A nanobody against a DUF4440 domain-containing protein

A surface that sets arginines and glutamates beside patches of hydrocarbon poses a twofold problem. A binder must cover the nonpolar patches while leaving each nearby charge with a partner or with access to water. Such a site lies across the helices, strands and loops of a DUF4440 domain-containing protein from Enterobacterales, and the binder here is a nanobody. All structures and outcomes below come from computation, and none from measurement.

Target sequence: MTVVLDEIKALECSLHGVRRKDKLWLEKVLHADFREITRSGVMVDRQQTVAALTAETQDLRLEAEGFQLQTLNESCVILTYKTFLNRGNENRRYTLRASCWTNAGGTGWQMIFHQGTPAAETLTCG

Starting nanobody: QVQLQESGGGLVQAGGSLRLSCAASGSIIGIDPMGWYRQAPGKQRELVAAITGGGSTNYANSVKGRFTISRDNAANTVYLQMNSLKPEDTAVYYCNVLKDIVSFLVRKYWGQGTQVTVSS

Modelled complex:
Amino acid sequence: MTVVLDEIKALECSLHGVRRKDKLWLEKVLHADFREITRSGVMVDRQQTVAALTAETQDLRLEAEGFQLQTLNESCVILTYKTFLNRGNENRRYTLRASCWTNAGGTGWQMIFHQGTPAAETLTCG
Amino acid sequence: QVQLQESGGGLVQAGGSLRLSCAASGSIIGIDPMGWYRQAPGKQRELVAAITGGGSTNYANSVKGRFTISRDNAANTVYLQMNSLKPEDTAVYYCNVLKDIVSFLVRKYWGQGTQVTVSS
Repeated sequence: MTVVLDEIKALECSLHGVRRKDKLWLEKVLHADFREITRSGVMVDRQQTVAALTAETQDLRLEAEGFQLQTLNESCVILTYKTFLNRGNENRRYTLRASCWTNAGGTGWQMIFHQGTPAAETLTCG
Repeated sequence: QVQLQESGGGLVQAGGSLRLSCAASGSIIGIDPMGWYRQAPGKQRELVAAITGGGSTNYANSVKGRFTISRDNAANTVYLQMNSLKPEDTAVYYCNVLKDIVSFLVRKYWGQGTQVTVSS
């Protein structure tokens, strides 16, 4: 694991828990041009993401695993991984995720793009 | 803002059948997981059946072979077919959905519940 992977992983995971409710933190971590595509196929911009995260009162946490980093250049990386919710009222719901992080602005690493895709359901053979 | 409305409950004799429906409004629930839970007086709410957006199902052991969960995404509705009902199935039945809001946020919504009473 590179030092960059550990840093990007920590920043990504900060959005999986309680820090995602902190507007100042979100404004630091999300690039000004941030946008995302939700698991349900909705295009969402930075303002919508911040408003939704900061208004949320439920405490549903994402658990993440399988992190891999692709380095495009010194200021641009793609992080891939998968998440699921813990086993509250739904046992398993995997989402495959990709984030693009940039450090070209001189303010540290910021997420400029995210997409979640429901994992393909696997047929089980006996 | 998702609203869930259960229907189809009622009084039925043991051995009978009921079909519960849960209609969602306010948002399309296509890929979001949905489930049925029940709560008998004095007991904790328990999972009965769950279904993923892709149609994979999971059932409580106490209802396997008797209950079938299904969904109709065009109708924005989930169903619970309950056969061979027993007095022990008497409970308020609730549906829920884990709705996708933004990439990092899933919100849980519950219906108001429908009473199922199975007489001996």

Residues are numbered sequentially along each chain, without an antibody numbering scheme. Substitutions are always in the binder, and each variant is made from and compared with the parent, the best design so far. At the start, the binder's CDR3 loop makes most of the contacts, with V102, F104 and L105 against target helices and D100 and R107 in salt bridges. CDR1 and CDR2 add smaller contacts.

1. The first variant changes G to Y at position 55, S to G at position 56 and R to K at position 107, and it ranks worse. In the parent, binder S56 hydrogen-bonds to target E121, while binder R107 pairs with target E56 and rests on Q58. Glycine has no hydroxyl, and lysine keeps the charge without arginine's flat guanidinium group. Either could matter, but the variant has no reliable modelled placement.

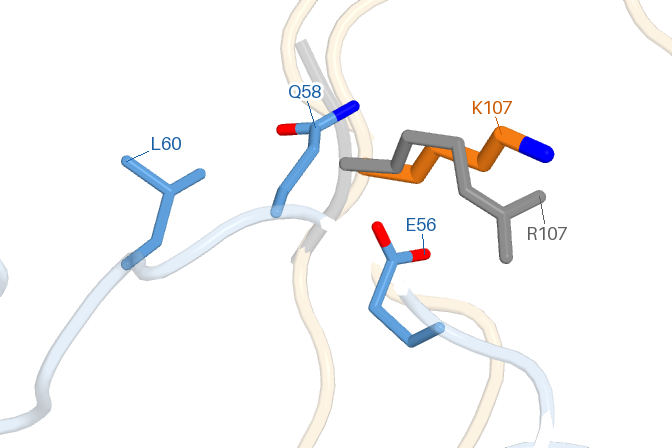
R to K at position 107 near target E56, Q58 and L60, with the old side chain gray, the new one orange and target residues blue. Only one of the repeated predictions is pictured each time, with dashes for its possible hydrogen bonds; only those that persist from model to model count as bonds in the text.

2. T to A at position 52, S to L at position 56 and S to T at position 103 together score far below the parent. The CDR2 substitutions remove the hydroxyls that bond to target E121. In CDR3, threonine adds a methyl group where serine fits against target E36, R97 and H114. Lost hydrogen bonds and crowding are both plausible, though no dependable complex emerges to distinguish them.

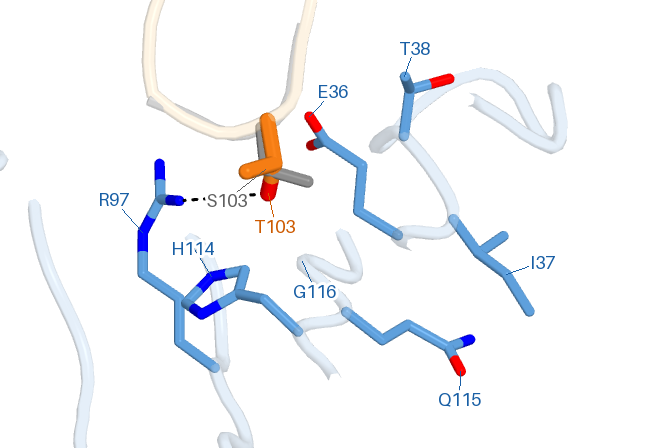
S to T at position 103, beside target E36, R97 and H114.

3. Combining N to D at position 58, D to N at position 100, F to T at position 104 and K to D at position 108 is predicted to diminish binding greatly. The parent's D100 forms a salt bridge with target R39, and its F104 lies against target L15, H16, M111 and H114. The variant gives up that charge and that ring at once. Its placement is uncertain, and no single substitution can be blamed.

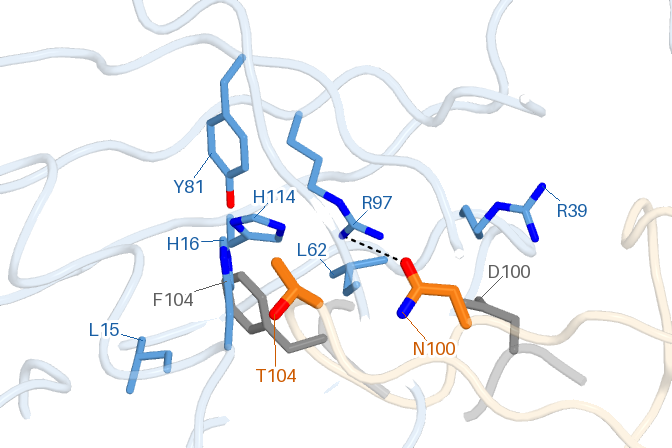
F to T at position 104 and D to N at position 100, with target L15, H16, R39 and H114.

4. With G to D at position 54, S to T at position 56, I to L at position 101 and R to Q at position 107, the design underperforms badly in silico. Binder G54 only grazes target E121, so aspartate could bring like charges together, and glutamine cannot keep the salt bridge from binder R107 to target E56. These remain inferences, since the model finds no convincing fit.

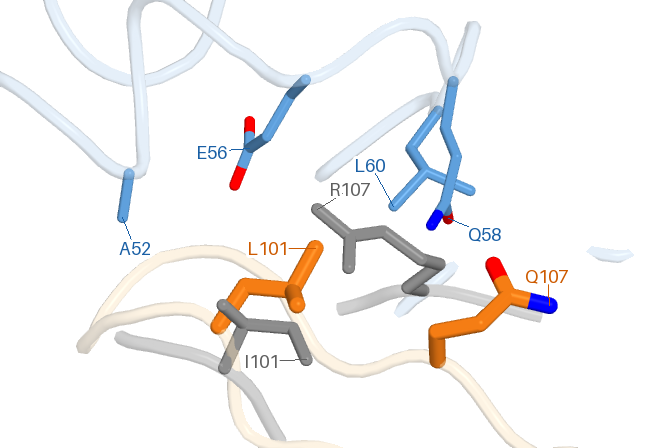
R to Q at position 107 and I to L at position 101, near target A52, E56 and Q58.

5. D to Q at position 32, S to H at position 56 and L to R at position 105 are jointly expected to hurt a great deal. Binder D32 has no steady partner in this parent, whereas L105 lies against target A52 and E56. Arginine could in principle pair with that glutamate, but its long, charged chain may suit the spot less well than leucine. The variant settles into no clear orientation.

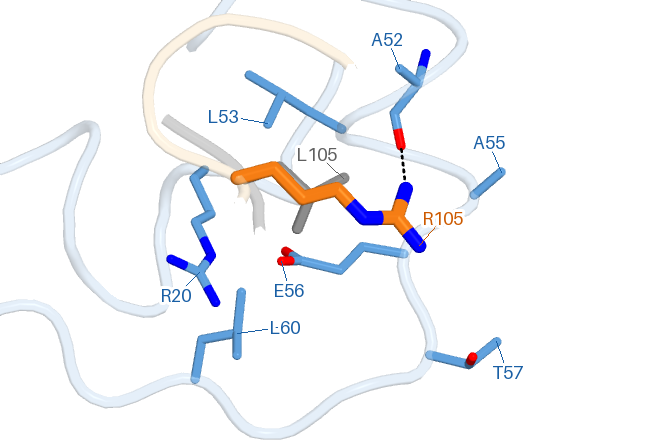
L to R at position 105, among target R20, A52, L53 and E56.

6. A variant carrying G to N at position 54 and V to K at position 102 ranks far worse. Binder G54 makes little contact, but V102 sits against A52 and L53 of a target helix. Burying lysine's charge on these nonpolar side chains would be costly, a reasonable explanation that cannot be checked without a trustworthy structure.

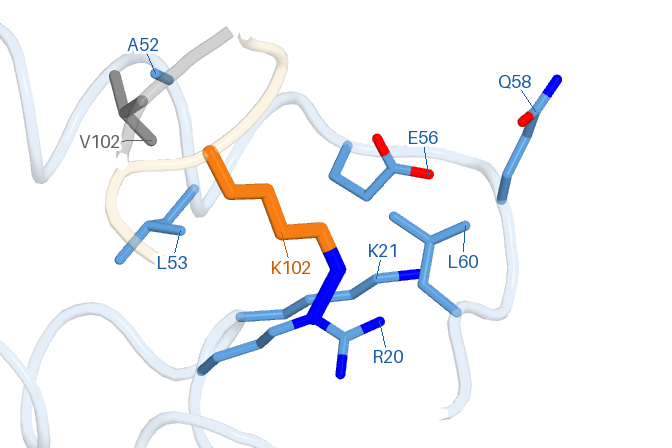
V to K at position 102, near target R20, A52 and L53.

7. P to S at position 33 and V to Q at position 106 are predicted to boost binding. Both new residues touch the target only lightly, giving up proline's contact with target R93 and valine's with target L85. The gains lie elsewhere: binder D32 forms a salt bridge with target R39, and framework residues Y37 and L47 reach target R87 and E90, although binder I31 leaves target R39 and S40. Removing the rigid proline may let CDR1 resettle, but the substitutions are not tested apart. This variant becomes the parent.

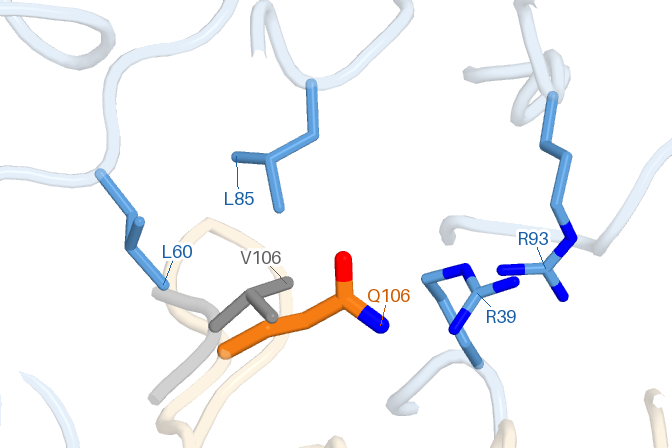
V to Q at position 106, with target R39, L60, L85 and R93.

8. Changing S to D at position 103 and F to Q at position 104 gives a variant that scores far below the new parent. Binder S103 bonds through its backbone to target E36 and R97, so aspartate would put a negative charge beside a glutamate. Glutamine also replaces the ring that meets target L15, H16 and L62. Repulsion and lost packing may both contribute, though the complex is not reliably modelled.

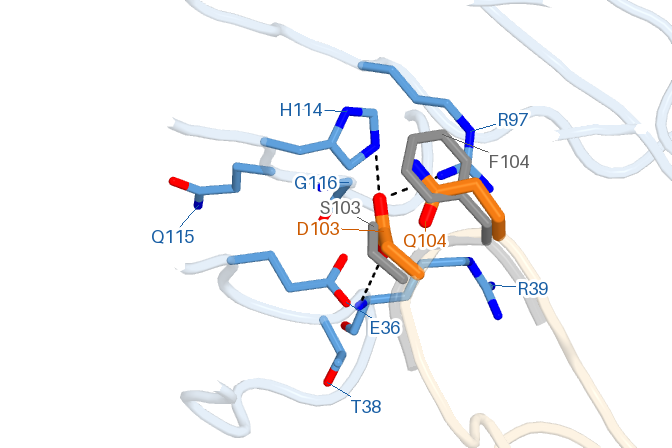
S to D at position 103 and F to Q at position 104, near target E36, R97 and H114.

9. D to Y at position 32 with T to L at position 57 underperforms in silico. The parent's D32 forms salt bridges with target R39 and R93, whereas tyrosine merely lies against target R39 and P118. Binder position 57 has no steady contact in either form. New hydrogen bonds appear elsewhere, including one from binder Q44 to target N89, but apparently do not offset the lost charge pairing and other lost contacts.

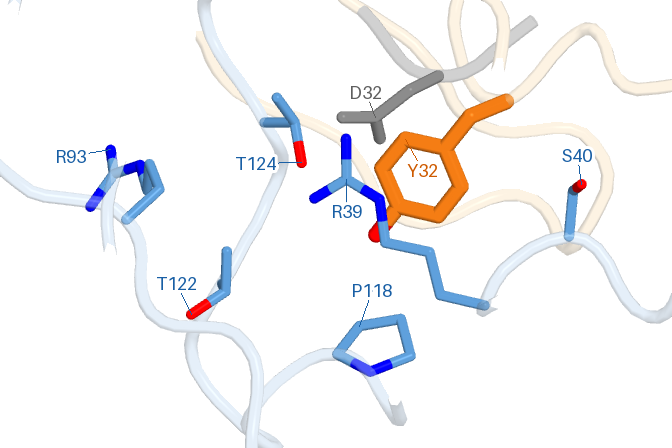
D to Y at position 32, beside target R39, R93 and P118.

10. Together, G to N at position 30, D to N at position 100 and K to D at position 108 outperform the parent in silico. Binder K108 sat near the like charge of target R87. Aspartate turns this into a salt bridge and keeps the backbone hydrogen bond to target Q58. Binder N30 now rests on target S40, and N100 trades the salt bridge with target R39 for a hydrogen bond to S40. The charge reversal is an appealing explanation, though it is not isolated, and the substitutions at 100 and 108 also appeared in variant 3, so their company evidently matters. All three are carried forward.

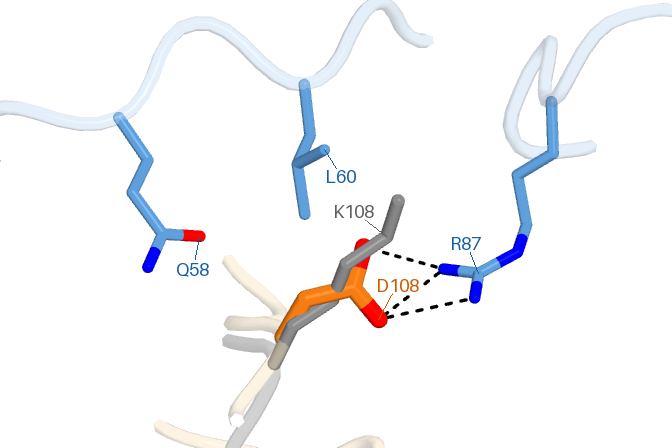
K to D at position 108, with target Q58, L60 and R87.

11. S to Y at position 103, F to Q at position 104, L to N at position 105 and R to I at position 107 are expected to hurt severely. Tyrosine puts a large ring where serine fits among target E36, R97 and H114. The other substitutions remove nonpolar bulk facing the target helices and the charge that pairs with target E56. With so much of CDR3 altered and no credible placement, the cause stays open.

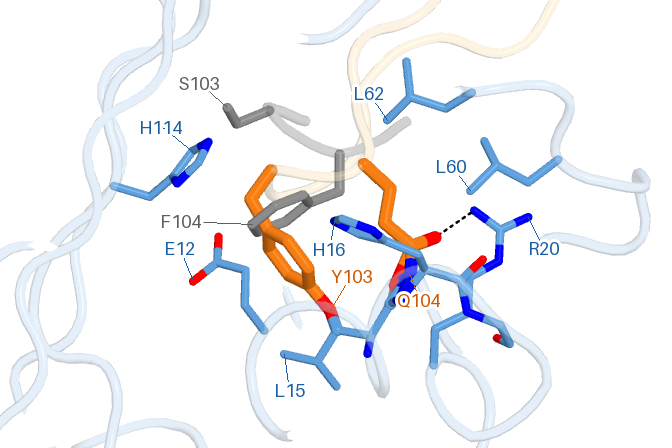
F to Q at position 104 and S to Y at position 103, near target L15, H16, L62 and H114.

12. The variant with N to L at position 58, N to E at position 100, V to W at position 102 and R to H at position 107 ranks far worse. Leucine cannot keep asparagine's hydrogen bond to target N91, and mostly neutral histidine is a poor partner for target E56. Tryptophan may also be too large for valine's place against target A52 and L53. No secure model supports a choice among these reasons.

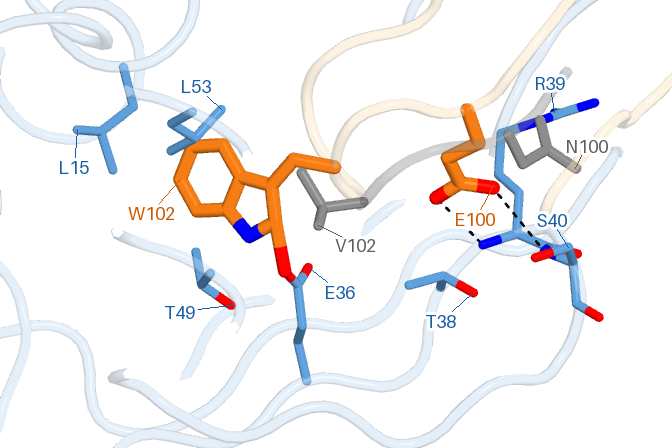
V to W at position 102 and N to E at position 100, with target R39, S40, T49 and L53.

13. L to Y at position 98 and L to V at position 105 are predicted to diminish binding sharply. Tyrosine leaves leucine's partner, target L85, and lies against target R93, while binder D32 loses its salt bridge to that arginine. Valine still touches target A52, L53 and E56. The larger ring may therefore disturb the neighboring contacts, although looser packing by the shorter valine cannot be excluded.

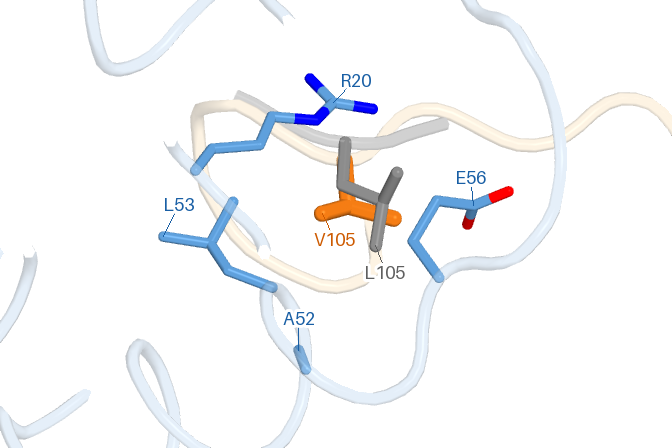
L to V at position 105, near target A52, L53 and E56.

14. D to E at position 32 and S to T at position 103 score far below the parent. Yet glutamate keeps the salt bridges to target R39 and R93, and threonine keeps the hydrogen bonds to target E36, R97 and H114. The contacts do not explain the result. Even conservative substitutions that preserve their partners can carry a large predicted cost.

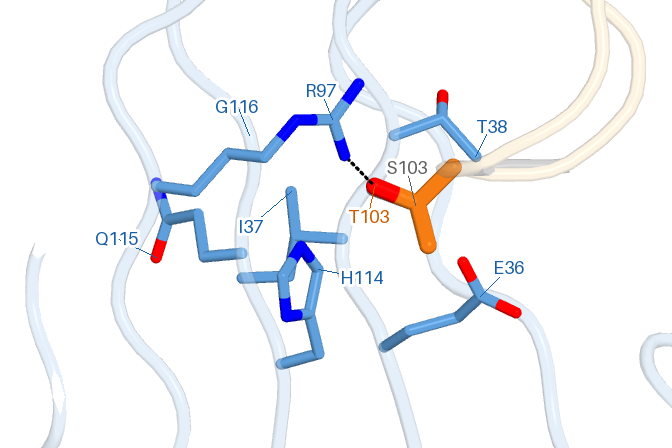
S to T at position 103, with target E36, T38, R97 and H114.

15. With N to T at position 96, L to P at position 98, R to H at position 107 and D to Y at position 108, the design underperforms heavily in silico. The parent's R107 and D108 pair with target E56 and R87, and neither replacement offers a dependable charge. Proline may also distort the base of CDR3, where leucine meets target L85. The variant's own binding geometry remains unresolved.

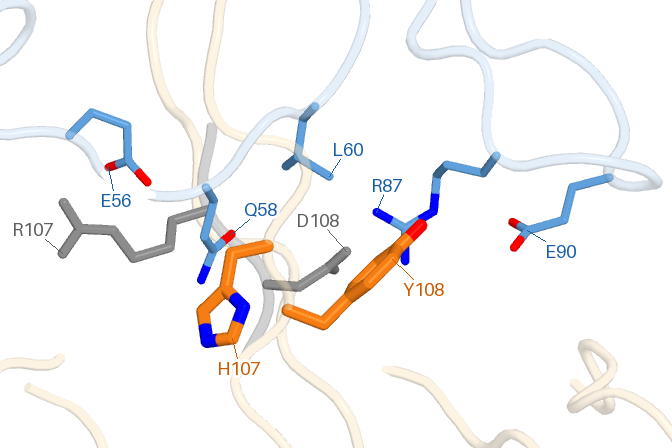
D to Y at position 108 and R to H at position 107, laid onto the parent's pose near target E56, Q58 and R87.

16. V to A at position 102, S to N at position 103, L to R at position 105 and R to I at position 107 produce a far worse ranking. Alanine covers less of target A52 and L53, and asparagine enlarges the residue beside target E36. The positive charge moves from a position that pairs with target E56 to one that faces L53 as well. Any of these could hurt, and no well-defined complex results.

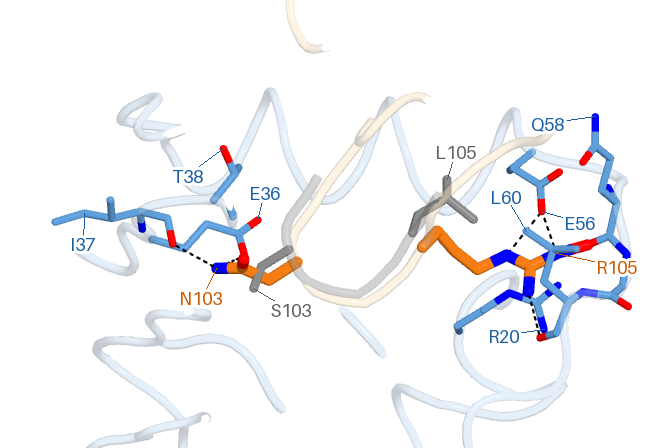
S to N at position 103 and L to R at position 105, near target R20, E36 and E56.

17. S to E at position 33, T to W at position 52, V to I at position 102 and L to N at position 105 are expected to hurt markedly. The binder shifts on the target. Glutamate gains salt bridges to target R39 and R93, tryptophan reaches target P118, and isoleucine meets target V44, T49 and A52. However, asparagine gives up leucine's packing on the helix, binder D32 loses target R93, and binder Y37 loses its hydrogen bond to target E90. The new contacts seem not to repay those displaced.

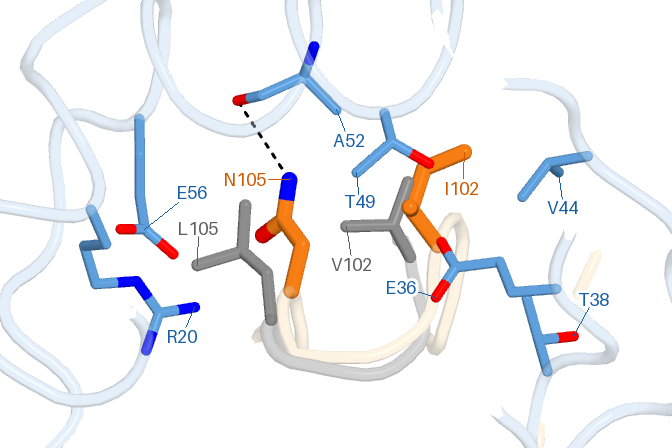
V to I at position 102 and L to N at position 105, with target V44, T49, A52 and E56.

18. A to L at position 50, S to R at position 56, N to D at position 58 and F to T at position 104 score above the parent. Binder R56 gains contact with target E121 and R93, despite the latter's like charge. Binder D58 keeps the hydrogen bond to target N91, and L50 brushes target E90 and R93. Threonine retains target H16 and L62 and gains R97, while giving up L15, M111 and H114. Binder S103 loses its side-chain hydrogen bonds, but S33 and N100 gain bonds to target R93 and R39. Broader contact through CDR1 and CDR2 may compensate for the missing ring. The variant is retained.

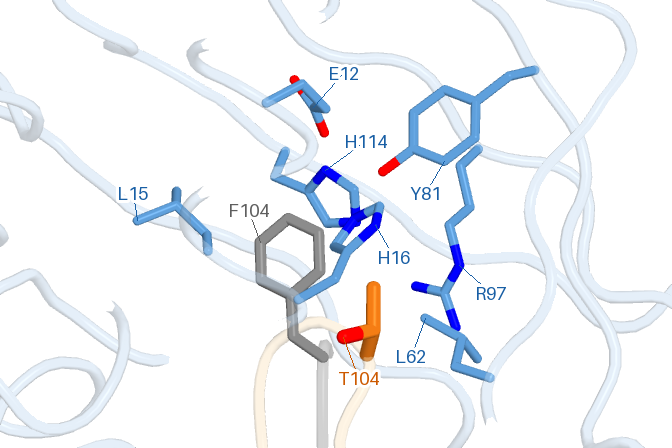
F to T at position 104, among target H16, L62, R97 and H114.

Variant 18, which also carries the substitutions of variants 7 and 10, is the best design overall. It ranks far better than the start, and its interface is predicted with confidence. It contains every substitution of variant 3, which ranked far worse, so the predicted value of a substitution depends on the sequence around it.

Final nanobody: QVQLQESGGGLVQAGGSLRLSCAASGSIINIDSMGWYRQAPGKQRELVALITGGGRTDYANSVKGRFTISRDNAANTVYLQMNSLKPEDTAVYYCNVLKNIVSTLQRDYWGQGTQVTVSS

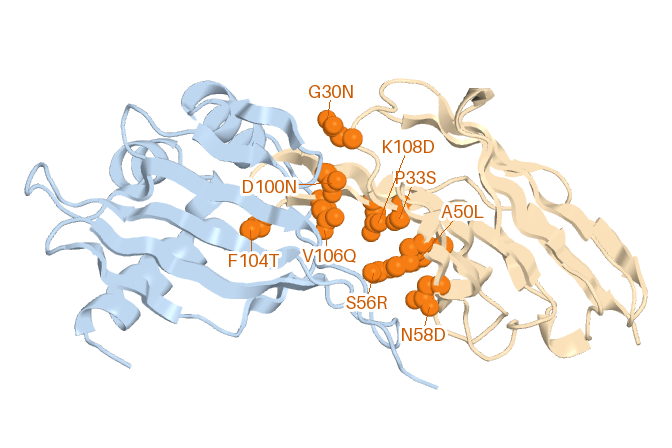
The whole final complex, with the target pale blue, the binder pale orange and side chains that differ from the start as orange spheres.

The predictions favor a binder whose CDR3 carries the center of the interface. They favor compact nonpolar residues, valine at 102 and leucine at 105, against the target helix around L53, and leucine at 98 against target L85. Serine is preferred at 103, with its backbone bonded to target E36 and R97. Position 104 accepts phenylalanine or, in the final setting, threonine against target H16 and L62.

Around this center, the predictions favor matched charges: binder D32 with target R39 and R93, binder R107 with target E56, and binder D108 with target R87. Binder N100 supplies hydrogen bonds to target R39 and S40. Framework Y37 and L47, with CDR2 residues R56 and D58, extend the interface to target E90, N91, R93 and E121.

The predictions disfavor variants that put charge or much greater bulk at 102, enlarge 103, or replace L105 or R107. Because substitutions always come in groups here, these preferences are firmer for the combinations than for any one residue.